# Tuning an antibody Fv against a bacterial antibiotic biosynthesis monooxygenase

The target, a bacterial antibiotic biosynthesis monooxygenase: MTIVAIFEAVAGREDELAAALAALVAPTRAEDGCLDYDLHRDLERPGRFLFYENWTTRAAWNAHMESPHLRRHRETSPPLVARAEILQMEPTEGPD

The starting Fv, numbered sequentially along each chain: VH: EVQLVQSGAEVKKPGASVKVSCKASGYTFRDPYAYWVRQAPGQGLEWIGEILILTGITNFNEKFKSRATLTVDTSTSTAYLELSSLRSEDTAVYYCARGDFRQYWGQGTLVTVSS VL: DIQMTQSPSSLSASVGDRVTITCKASQNIKSWLAWFQQKPGKAPKGLIYSASKLQSGVPSRFSGSGSGTDFTLTISSLQPEDFATYYCQQDWSLPLTFGQGTKVEIK

Computed backbone of the complex, before any changes:
Amino acid sequence: MTIVAIFEAVAGREDELAAALAALVAPTRAEDGCLDYDLHRDLERPGRFLFYENWTTRAAWNAHMESPHLRRHRETSPPLVARAEILQMEPTEGPD
Amino acid sequence: EVQLVQSGAEVKKPGASVKVSCKASGYTFRDPYAYWVRQAPGQGLEWIGEILILTGITNFNEKFKSRATLTVDTSTSTAYLELSSLRSEDTAVYYCARGDFRQYWGQGTLVTVSS
Amino acid sequence: DIQMTQSPSSLSASVGDRVTITCKASQNIKSWLAWFQQKPGKAPKGLIYSASKLQSGVPSRFSGSGSGTDFTLTISSLQPEDFATYYCQQDWSLPLTFGQGTKVEIK
């Protein structure tokens, strides 16, 4: 199961959002069922960030959404985020 | 090599304040939090709080929230804990920790509160 | 708050022994548990995170297991440098809380 999560920072708070999102990386990669959890910054719009995520099951991703680090994120990051979008995806041609 | 170097031991009277520093060697840790923990003599470890560097966002153990202040000077890579209204039960070694899952700790700062 | 209870409070062991320390949480913490080692007069250092994963540079004789409420730290063959106090810590919910510690001493 693939997740693409896109975040746009409030103007002037791009580096603060980068730090807040970076805080999610190590603890998420330690979760059961996390295959990939990669944070990217858009080269043309440096206030835009993307997580590329792969999970073994939807249940693993649902557990991630209730994790301690996501709970902290929801408490602290809203003032930094102008826009967020989560794409829930599956392979169209299958993995190799 | 990761190093967290803390300020030296302090002796304080009840009612005073103390400010402990924690300087990180090198460049930025991947985990952007700095954590503070204390250990009273012969006792276990007690979490005081944490600060998300750059944002200044903090989370505290409620026990300390009214008396503790966490700050960071990013120009010197130094985190600070200030604890006010000291009591004898605040006598402890104060540690800073950094890194993924608090992997790295400073050497500790003994704060002694005596009348 | 989530209370963490370690067993035993202390133990005596010889070099080469297999040592097992347990940690029990007052609530389900899934796998959000870390282990720390503290030698006398020194700061703690991280050993295990997420119940079973070794921190970088930690020798393979250390292992962690468990989930939910019951967790175990195992040292498969105790070395002289392993005589220390070991703490578990939950990272499921704030405030972060530690077990009371387990002191591993020379027999």

Every structure, gain, loss and tie described here was computed rather than measured.

## The light-chain face and heavy CDR-H2

The first trial put histidine in place of heavy Thr55, glutamate in place of light Trp92 and aspartate in place of light Leu94. The threonine had rested on target Glu16, the tryptophan had lain against target Pro68 and Arg71 with a backbone hydrogen bond to the latter, and the leucine had grazed target Arg72. The predicted verdict on binding was strongly unfavorable, and the starting sequence remained the working design. No reliable complex emerged, so no single change could be blamed.

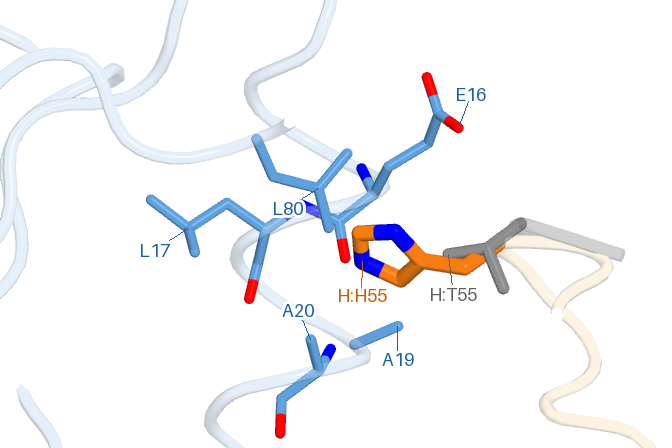
Histidine in place of heavy Thr55, overlaid on the earlier pose, with the old side chain gray, the new one orange and target Glu16, Leu17, Ala19, Ala20 and Leu80 blue. These views use one predicted model apiece and draw its polar contacts as dashes; the text follows the consensus of the predictions, so the two can differ.

Trial 2 put arginine in place of light Tyr49, a framework residue lying against target Ala30. Modelled target engagement fell sharply, and the change was dropped. The variant could not be placed with confidence; perhaps a long, charged side chain was hard to accommodate beside that small nonpolar residue.

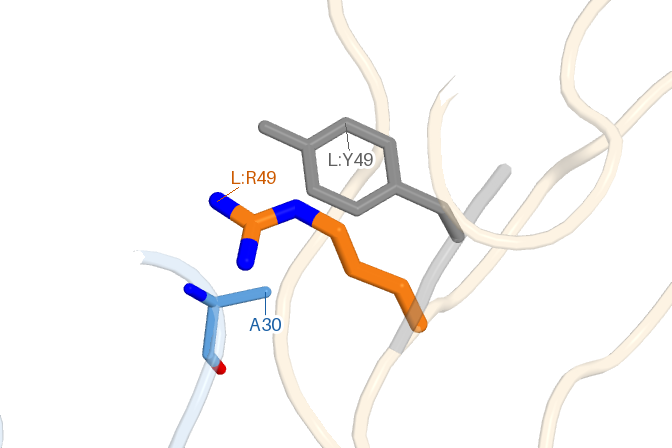
Arginine in place of light Tyr49, with target Ala30.

Trial 3 combined threonine in place of heavy Ile53, valine in place of light Ser50 and valine in place of light Leu96. The isoleucine had made no lasting contact, while the serine had brushed target Ala30 and the leucine target Arg72. The set was predicted to favor complex formation, and all three changes entered the working design. Contacts at those positions stayed as they were, and heavy Arg102 came near the like-charged target Arg72, so the contacts did not explain the gain.

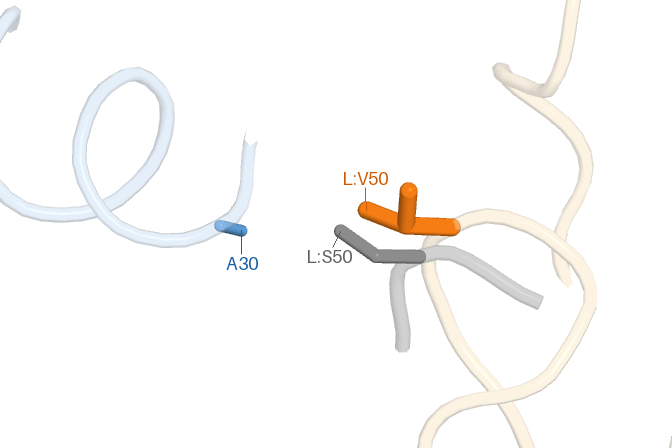
Valine in place of light Ser50, with target Ala30.

Trial 4 put asparagine in place of light Asp91, which had formed a salt bridge from CDR-L3 to target Arg72. Computed binding came out stronger than for the working design, and the change was kept. The asparagine hydrogen-bonded to the same arginine, which also gained packing from light Leu94 and lost its salt bridge to heavy Glu50. A neutral amide may have held the arginine in a better position for packing, outweighing the lost charge pairs.

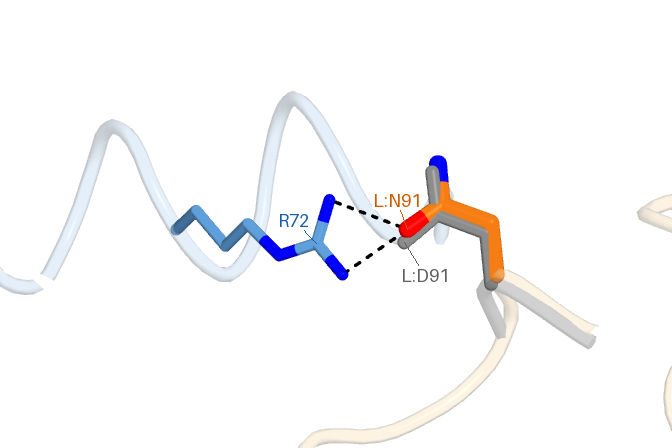
Asparagine in place of light Asp91, with target Arg72.

## Around target Glu16, Ala30 and Arg71

Trial 5 put lysine in place of heavy Thr55, the CDR-H2 neighbor of target Glu16. With this lysine included, the binder was expected to fall far short of the working design, so threonine stayed. The lysine still lay against that glutamate but formed no salt bridge with it. Elsewhere, heavy Glu50 regained its bridge to target Arg72 and light Tyr49 left target Ala30. The lysine's length, or its charge near target Arg13, may have been the problem.

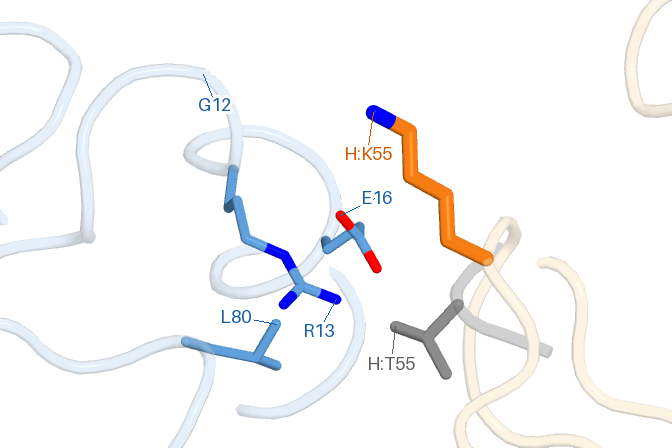
Lysine in place of heavy Thr55, with target Gly12, Arg13, Glu16 and Leu80.

Trial 6 put glycine in place of light Lys53, which had leaned on target Ala30 from CDR-L2. This yielded a binder predicted to grip less firmly, and it was set aside. The glycine made no lasting contact, although the heavy Glu50 salt bridge returned. The lysine's hydrocarbon stem had probably supplied useful packing against the alanine.

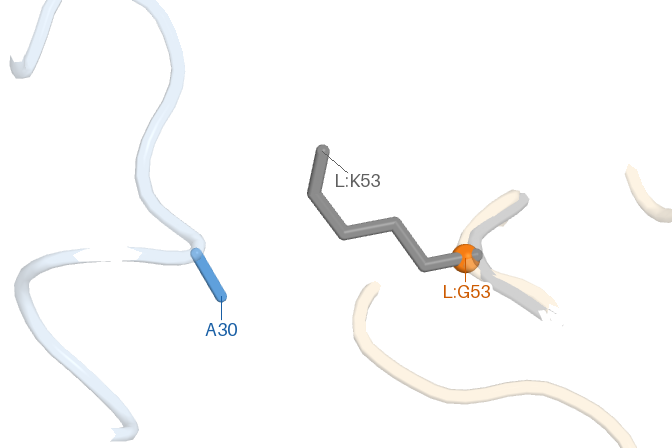
Glycine in place of light Lys53, with target Ala30.

Trial 7 changed the light chain, with isoleucine in place of Lys53, glutamate in place of Asn91 and aspartate in place of Trp92. The lysine had touched target Ala30, the asparagine had bonded to target Arg72, and the tryptophan had covered target Pro68 and Arg71. The computed verdict was strongly unfavorable, and none was kept.

The isoleucine retained the alanine contact and the aspartate added a salt bridge to target Arg71, but the glutamate only skimmed target Pro68 and Arg72. Heavy Phe101, light Tyr49 and light Leu94 also lost packing. Charge pairing apparently could not make up for the lost ring, hydrogen bond and surrounding fit.

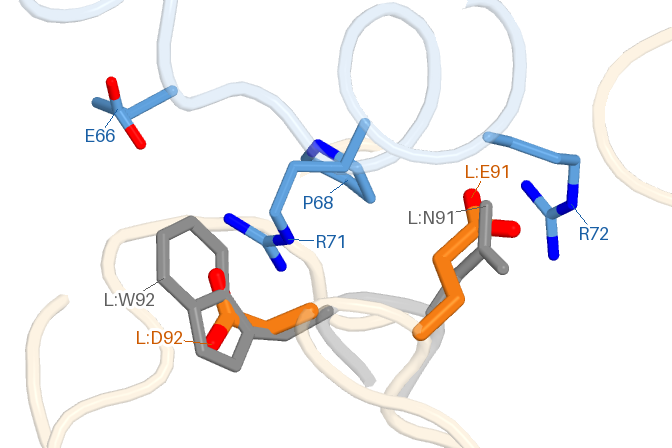
Aspartate in place of light Trp92 and glutamate in place of light Asn91, with target Glu66, Pro68, Arg71 and Arg72.

## Along the target's helices

Trial 8 put tryptophan in place of heavy Ile57, which had sat against target Thr76. Predicted engagement was comparable to that of the working design, which kept its isoleucine. The ring reached target Glu75 as well as Thr76, while light Tyr49 and Leu94 lost their packing. A local gain may have been offset elsewhere.

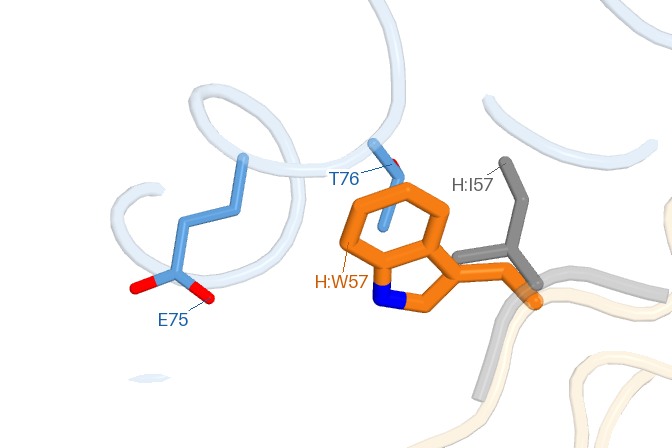
Tryptophan in place of heavy Ile57, with target Glu75 and Thr76.

Trial 9 changed the heavy chain, with proline in place of Glu50, threonine in place of Asn59 and glutamate in place of Asp100. The original glutamate had grazed target Arg72, the asparagine had lacked a steady partner, and the aspartate had rested on target Ala26. The set was predicted to strongly disfavor complex formation and was discarded. No dependable structure of the complex resulted. Proline might have distorted the base of CDR-H2, but its effect was not isolated.

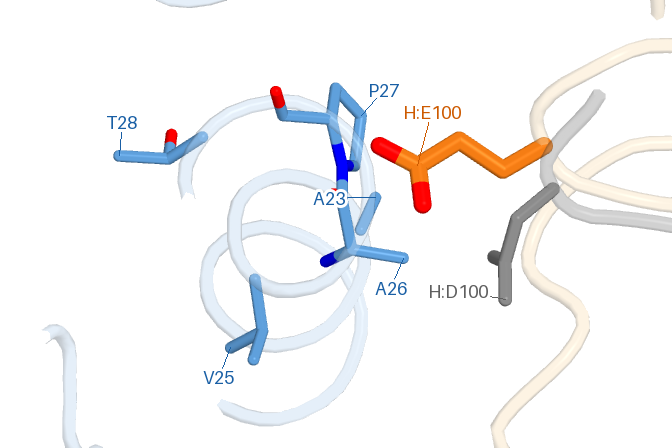
Glutamate in place of heavy Asp100, overlaid on the earlier pose, with target Ala23, Val25, Ala26, Pro27 and Thr28.

Trial 10 put tyrosine in place of light Trp32, whose ring had spanned target Glu31, Pro68 and His69 from CDR-L1. Modelled binding came out weaker, so tryptophan stayed. The tyrosine kept the proline and histidine contacts but lost the glutamate, and light Tyr49 slipped off target Ala30. The larger ring probably bridged these two stretches of the target better.

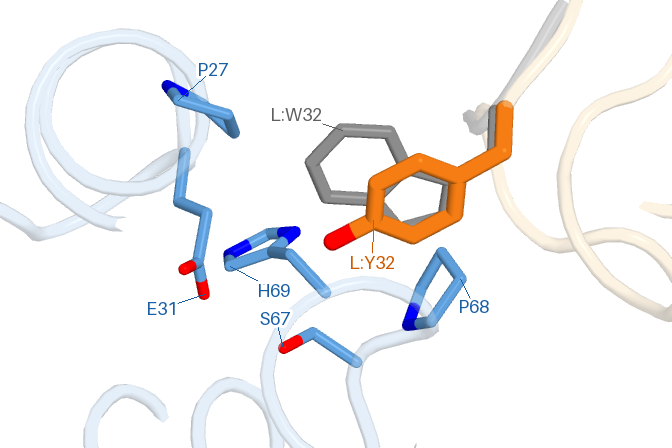
Tyrosine in place of light Trp32, with target Pro27, Glu31, Ser67, Pro68 and His69.

Trial 11 put asparagine in place of heavy Thr55, beside target Glu16. With this change included, the binder was expected to track the working design closely, and threonine was retained. The asparagine held the same contact, while heavy Phe101 left target Ala26 and light Tyr49 left target Ala30. A compact, neutral side chain seemed acceptable where lysine had not been.

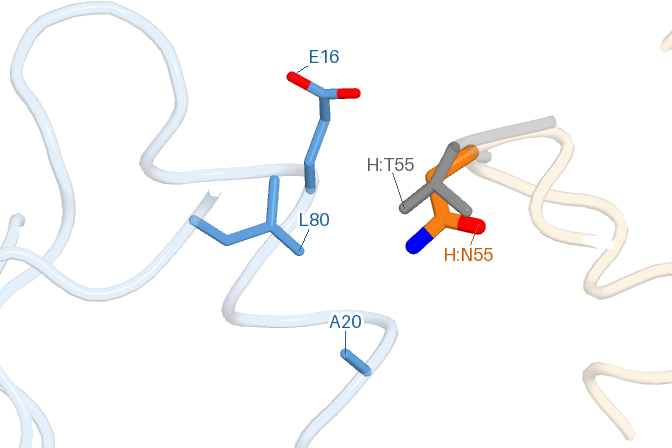
Asparagine in place of heavy Thr55, with target Glu16, Ala20 and Leu80.

Trial 12 combined tyrosine in place of heavy Asp100, methionine in place of light Lys53 and lysine in place of light Asn91. The old residues had met target Ala26, Ala30 and Arg72, respectively. The resulting binder was predicted to grip far less firmly and was not carried forward. Its position on the target was uncertain. Swapping a hydrogen-bond partner for a positive charge beside target Arg72 was one plausible cause.

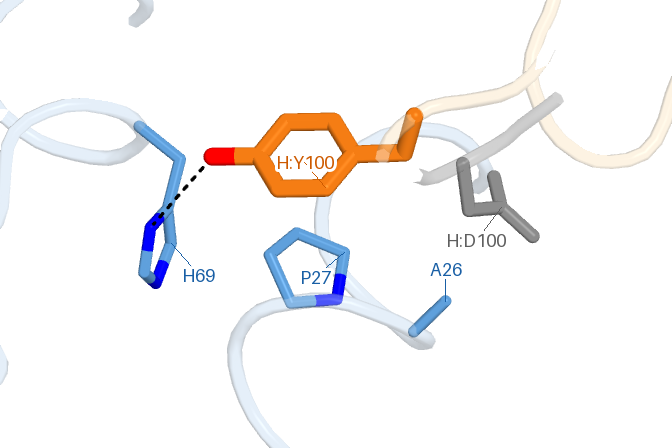
Tyrosine in place of heavy Asp100, with target Ala26, Pro27 and His69.

## Heavy CDR-H2 and CDR-H3

Trial 13 changed the heavy chain, with aspartate in place of Glu50, phenylalanine in place of Leu54 and asparagine in place of Phe101. The glutamate had brushed target Arg72, the leucine had touched target Ala19, and the original phenylalanine had covered target Ala26, Pro27 and Ala30. The predicted verdict was strongly unfavorable, and the working design stood.

The aspartate formed a salt bridge with target Arg72 and the new phenylalanine kept target Ala19, but the asparagine found no steady contact. Light Asn91 also lost its hydrogen bond. Uncovering the nonpolar patch beneath heavy Phe101 probably contributed, though the three changes were not separated.

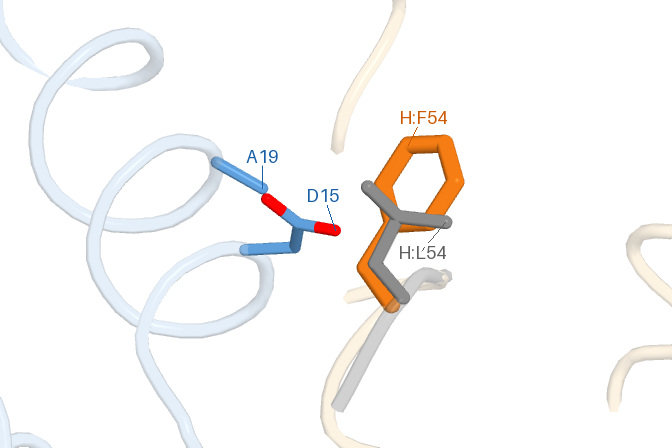
Phenylalanine in place of heavy Leu54, with target Asp15 and Ala19.

Trial 14 put serine in place of heavy Thr55, which had rested on target Glu16. Computed engagement was about unchanged, and serine was not adopted. It only skimmed target Arg13 and Glu16, while heavy Leu54 picked up packing on that glutamate and light Leu94 lost its hold on target Arg72. Being small and uncharged seemed to matter more here than exact shape.

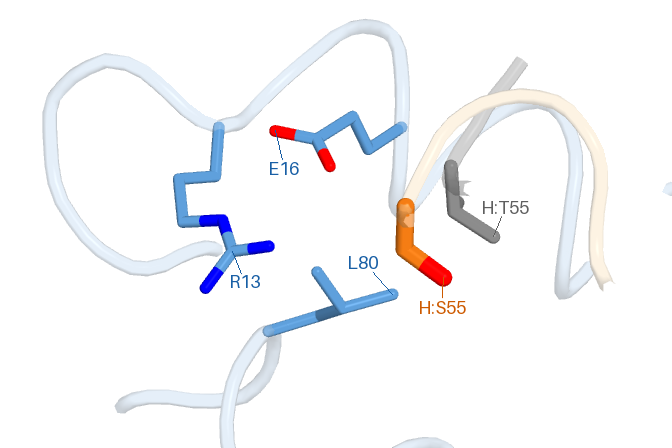
Serine in place of heavy Thr55, with target Arg13, Glu16 and Leu80.

Trial 15 combined aspartate in place of heavy Leu52, lysine in place of heavy Thr55 and aspartate in place of light Asn91. The leucine had grazed target Ala20, the threonine had touched target Glu16, and the asparagine had bonded to target Arg72. Together they were predicted to strongly disfavor complex formation, and all were dropped. No trustworthy pose was available to inspect, but the outcome fitted earlier evidence: the set repeated the lysine of trial 5 and undid trial 4.

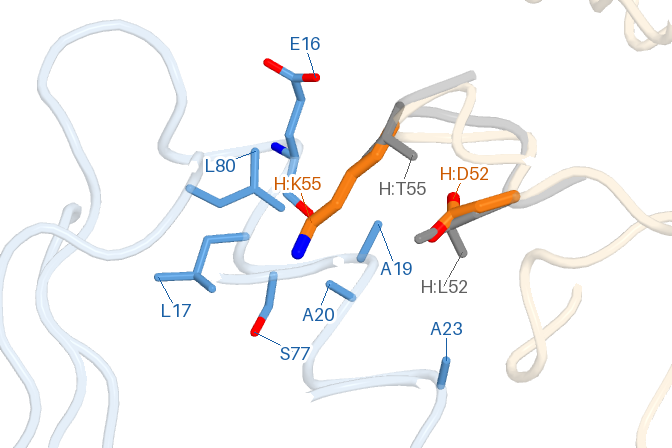
Lysine in place of heavy Thr55 and aspartate in place of heavy Leu52, overlaid on the earlier pose, with target Glu16, Ala19, Ala20, Ala23 and Leu80.

Trial 16 put valine in place of heavy Ile57, the partner of target Thr76. Predicted binding came out about equal, and isoleucine stayed. Valine preserved the contact, and the heavy Glu50 salt bridge reappeared, again with no net benefit. Since tryptophan had also tied, this position seemed to accept hydrophobic side chains of quite different sizes.

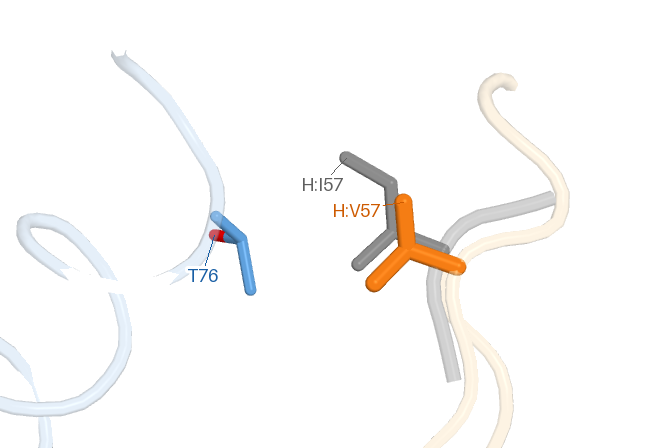
Valine in place of heavy Ile57, with target Thr76.

Trial 17 put leucine in place of heavy Asn59, which had made no lasting contact with the target. With leucine included, the binder was expected to outbind the working design, and the change was kept. The leucine settled against target Arg72 and Thr76 without costing a contact elsewhere. It probably supplied a nonpolar surface for the arginine's stem and the threonine's methyl group.

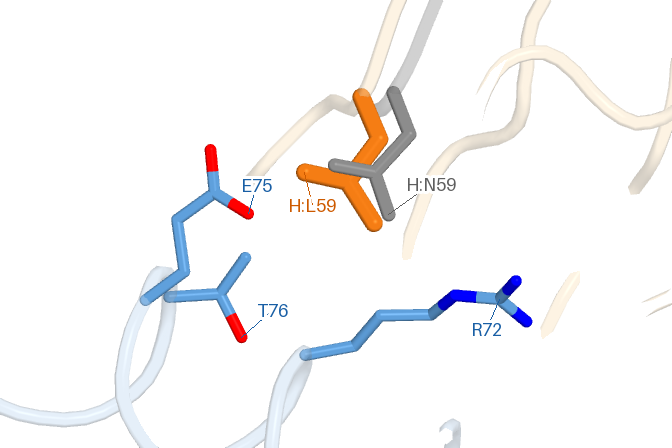
Leucine in place of heavy Asn59, with target Arg72, Glu75 and Thr76.

Trial 18 combined alanine in place of heavy Leu59, leucine in place of heavy Phe101 and leucine in place of light Val96. The old leucine had touched target Arg72 and Thr76, the phenylalanine had covered target Ala26 and Pro27, and the valine had lacked a steady contact. This yielded a binder predicted to grip far less firmly, and it was discarded.

The alanine lost hold of the target, and heavy Leu101 only brushed target Pro27. Heavy Tyr33 left target Ala23, and light Asn91 lost its hydrogen bonding to target Arg72. Shrinking both heavy-chain side chains may have loosened the wider interface, though no change was isolated.

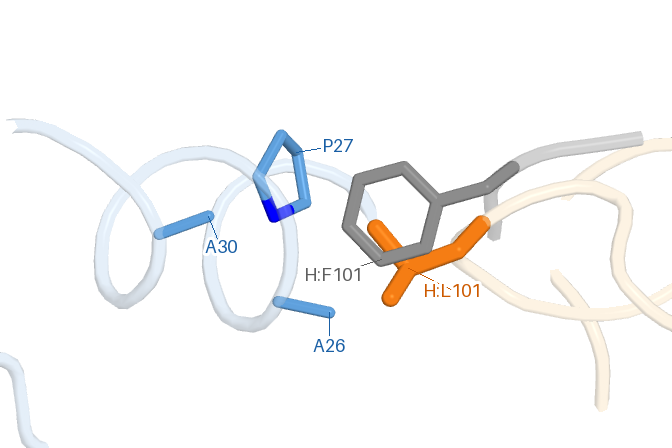
Leucine in place of heavy Phe101, with target Ala26, Pro27 and Ala30.

## The whole interface

The best design was the one from trial 17: VH: EVQLVQSGAEVKKPGASVKVSCKASGYTFRDPYAYWVRQAPGQGLEWIGEILTLTGITLFNEKFKSRATLTVDTSTSTAYLELSSLRSEDTAVYYCARGDFRQYWGQGTLVTVSS VL: DIQMTQSPSSLSASVGDRVTITCKASQNIKSWLAWFQQKPGKAPKGLIYVASKLQSGVPSRFSGSGSGTDFTLTISSLQPEDFATYYCQQNWSLPVTFGQGTKVEIK

It carried threonine in place of heavy Ile53, leucine in place of heavy Asn59, valines in place of light Ser50 and Leu96, and asparagine in place of light Asp91. Its interface was modelled with confidence, and its predicted binding was far better than at the start.

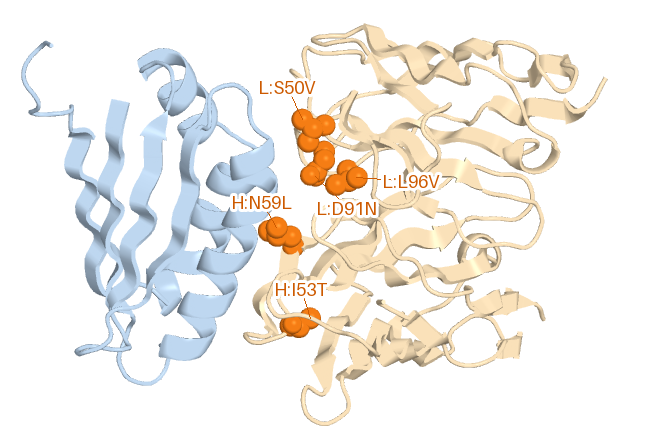
The whole final complex, with the target pale blue, the binder pale orange and side chains that differ from the start as orange spheres.

The predictions favored broad nonpolar cover over the target's alanines and prolines. Tryptophan did better than tyrosine at light position 32, and lysine did better than glycine at light position 53. Heavy Phe101 and light Trp92 also looked worth preserving, although they were only replaced alongside other changes. Heavy Pro32, Tyr33, Leu52 and Leu54 completed the cover over target Ala19, Ala20 and Ala23.

Around target Arg72, the predictions favored a neutral hydrogen-bonding amide at light position 91, with leucines packing from heavy position 59 and light position 94. Heavy position 57 accepted small or large hydrophobic residues, and heavy position 55 accepted compact, neutral polar ones. The predictions argued against lysine at heavy position 55, arginine at light position 49, smaller replacements for the contacting aromatic rings, and salt bridges gained at the expense of packing.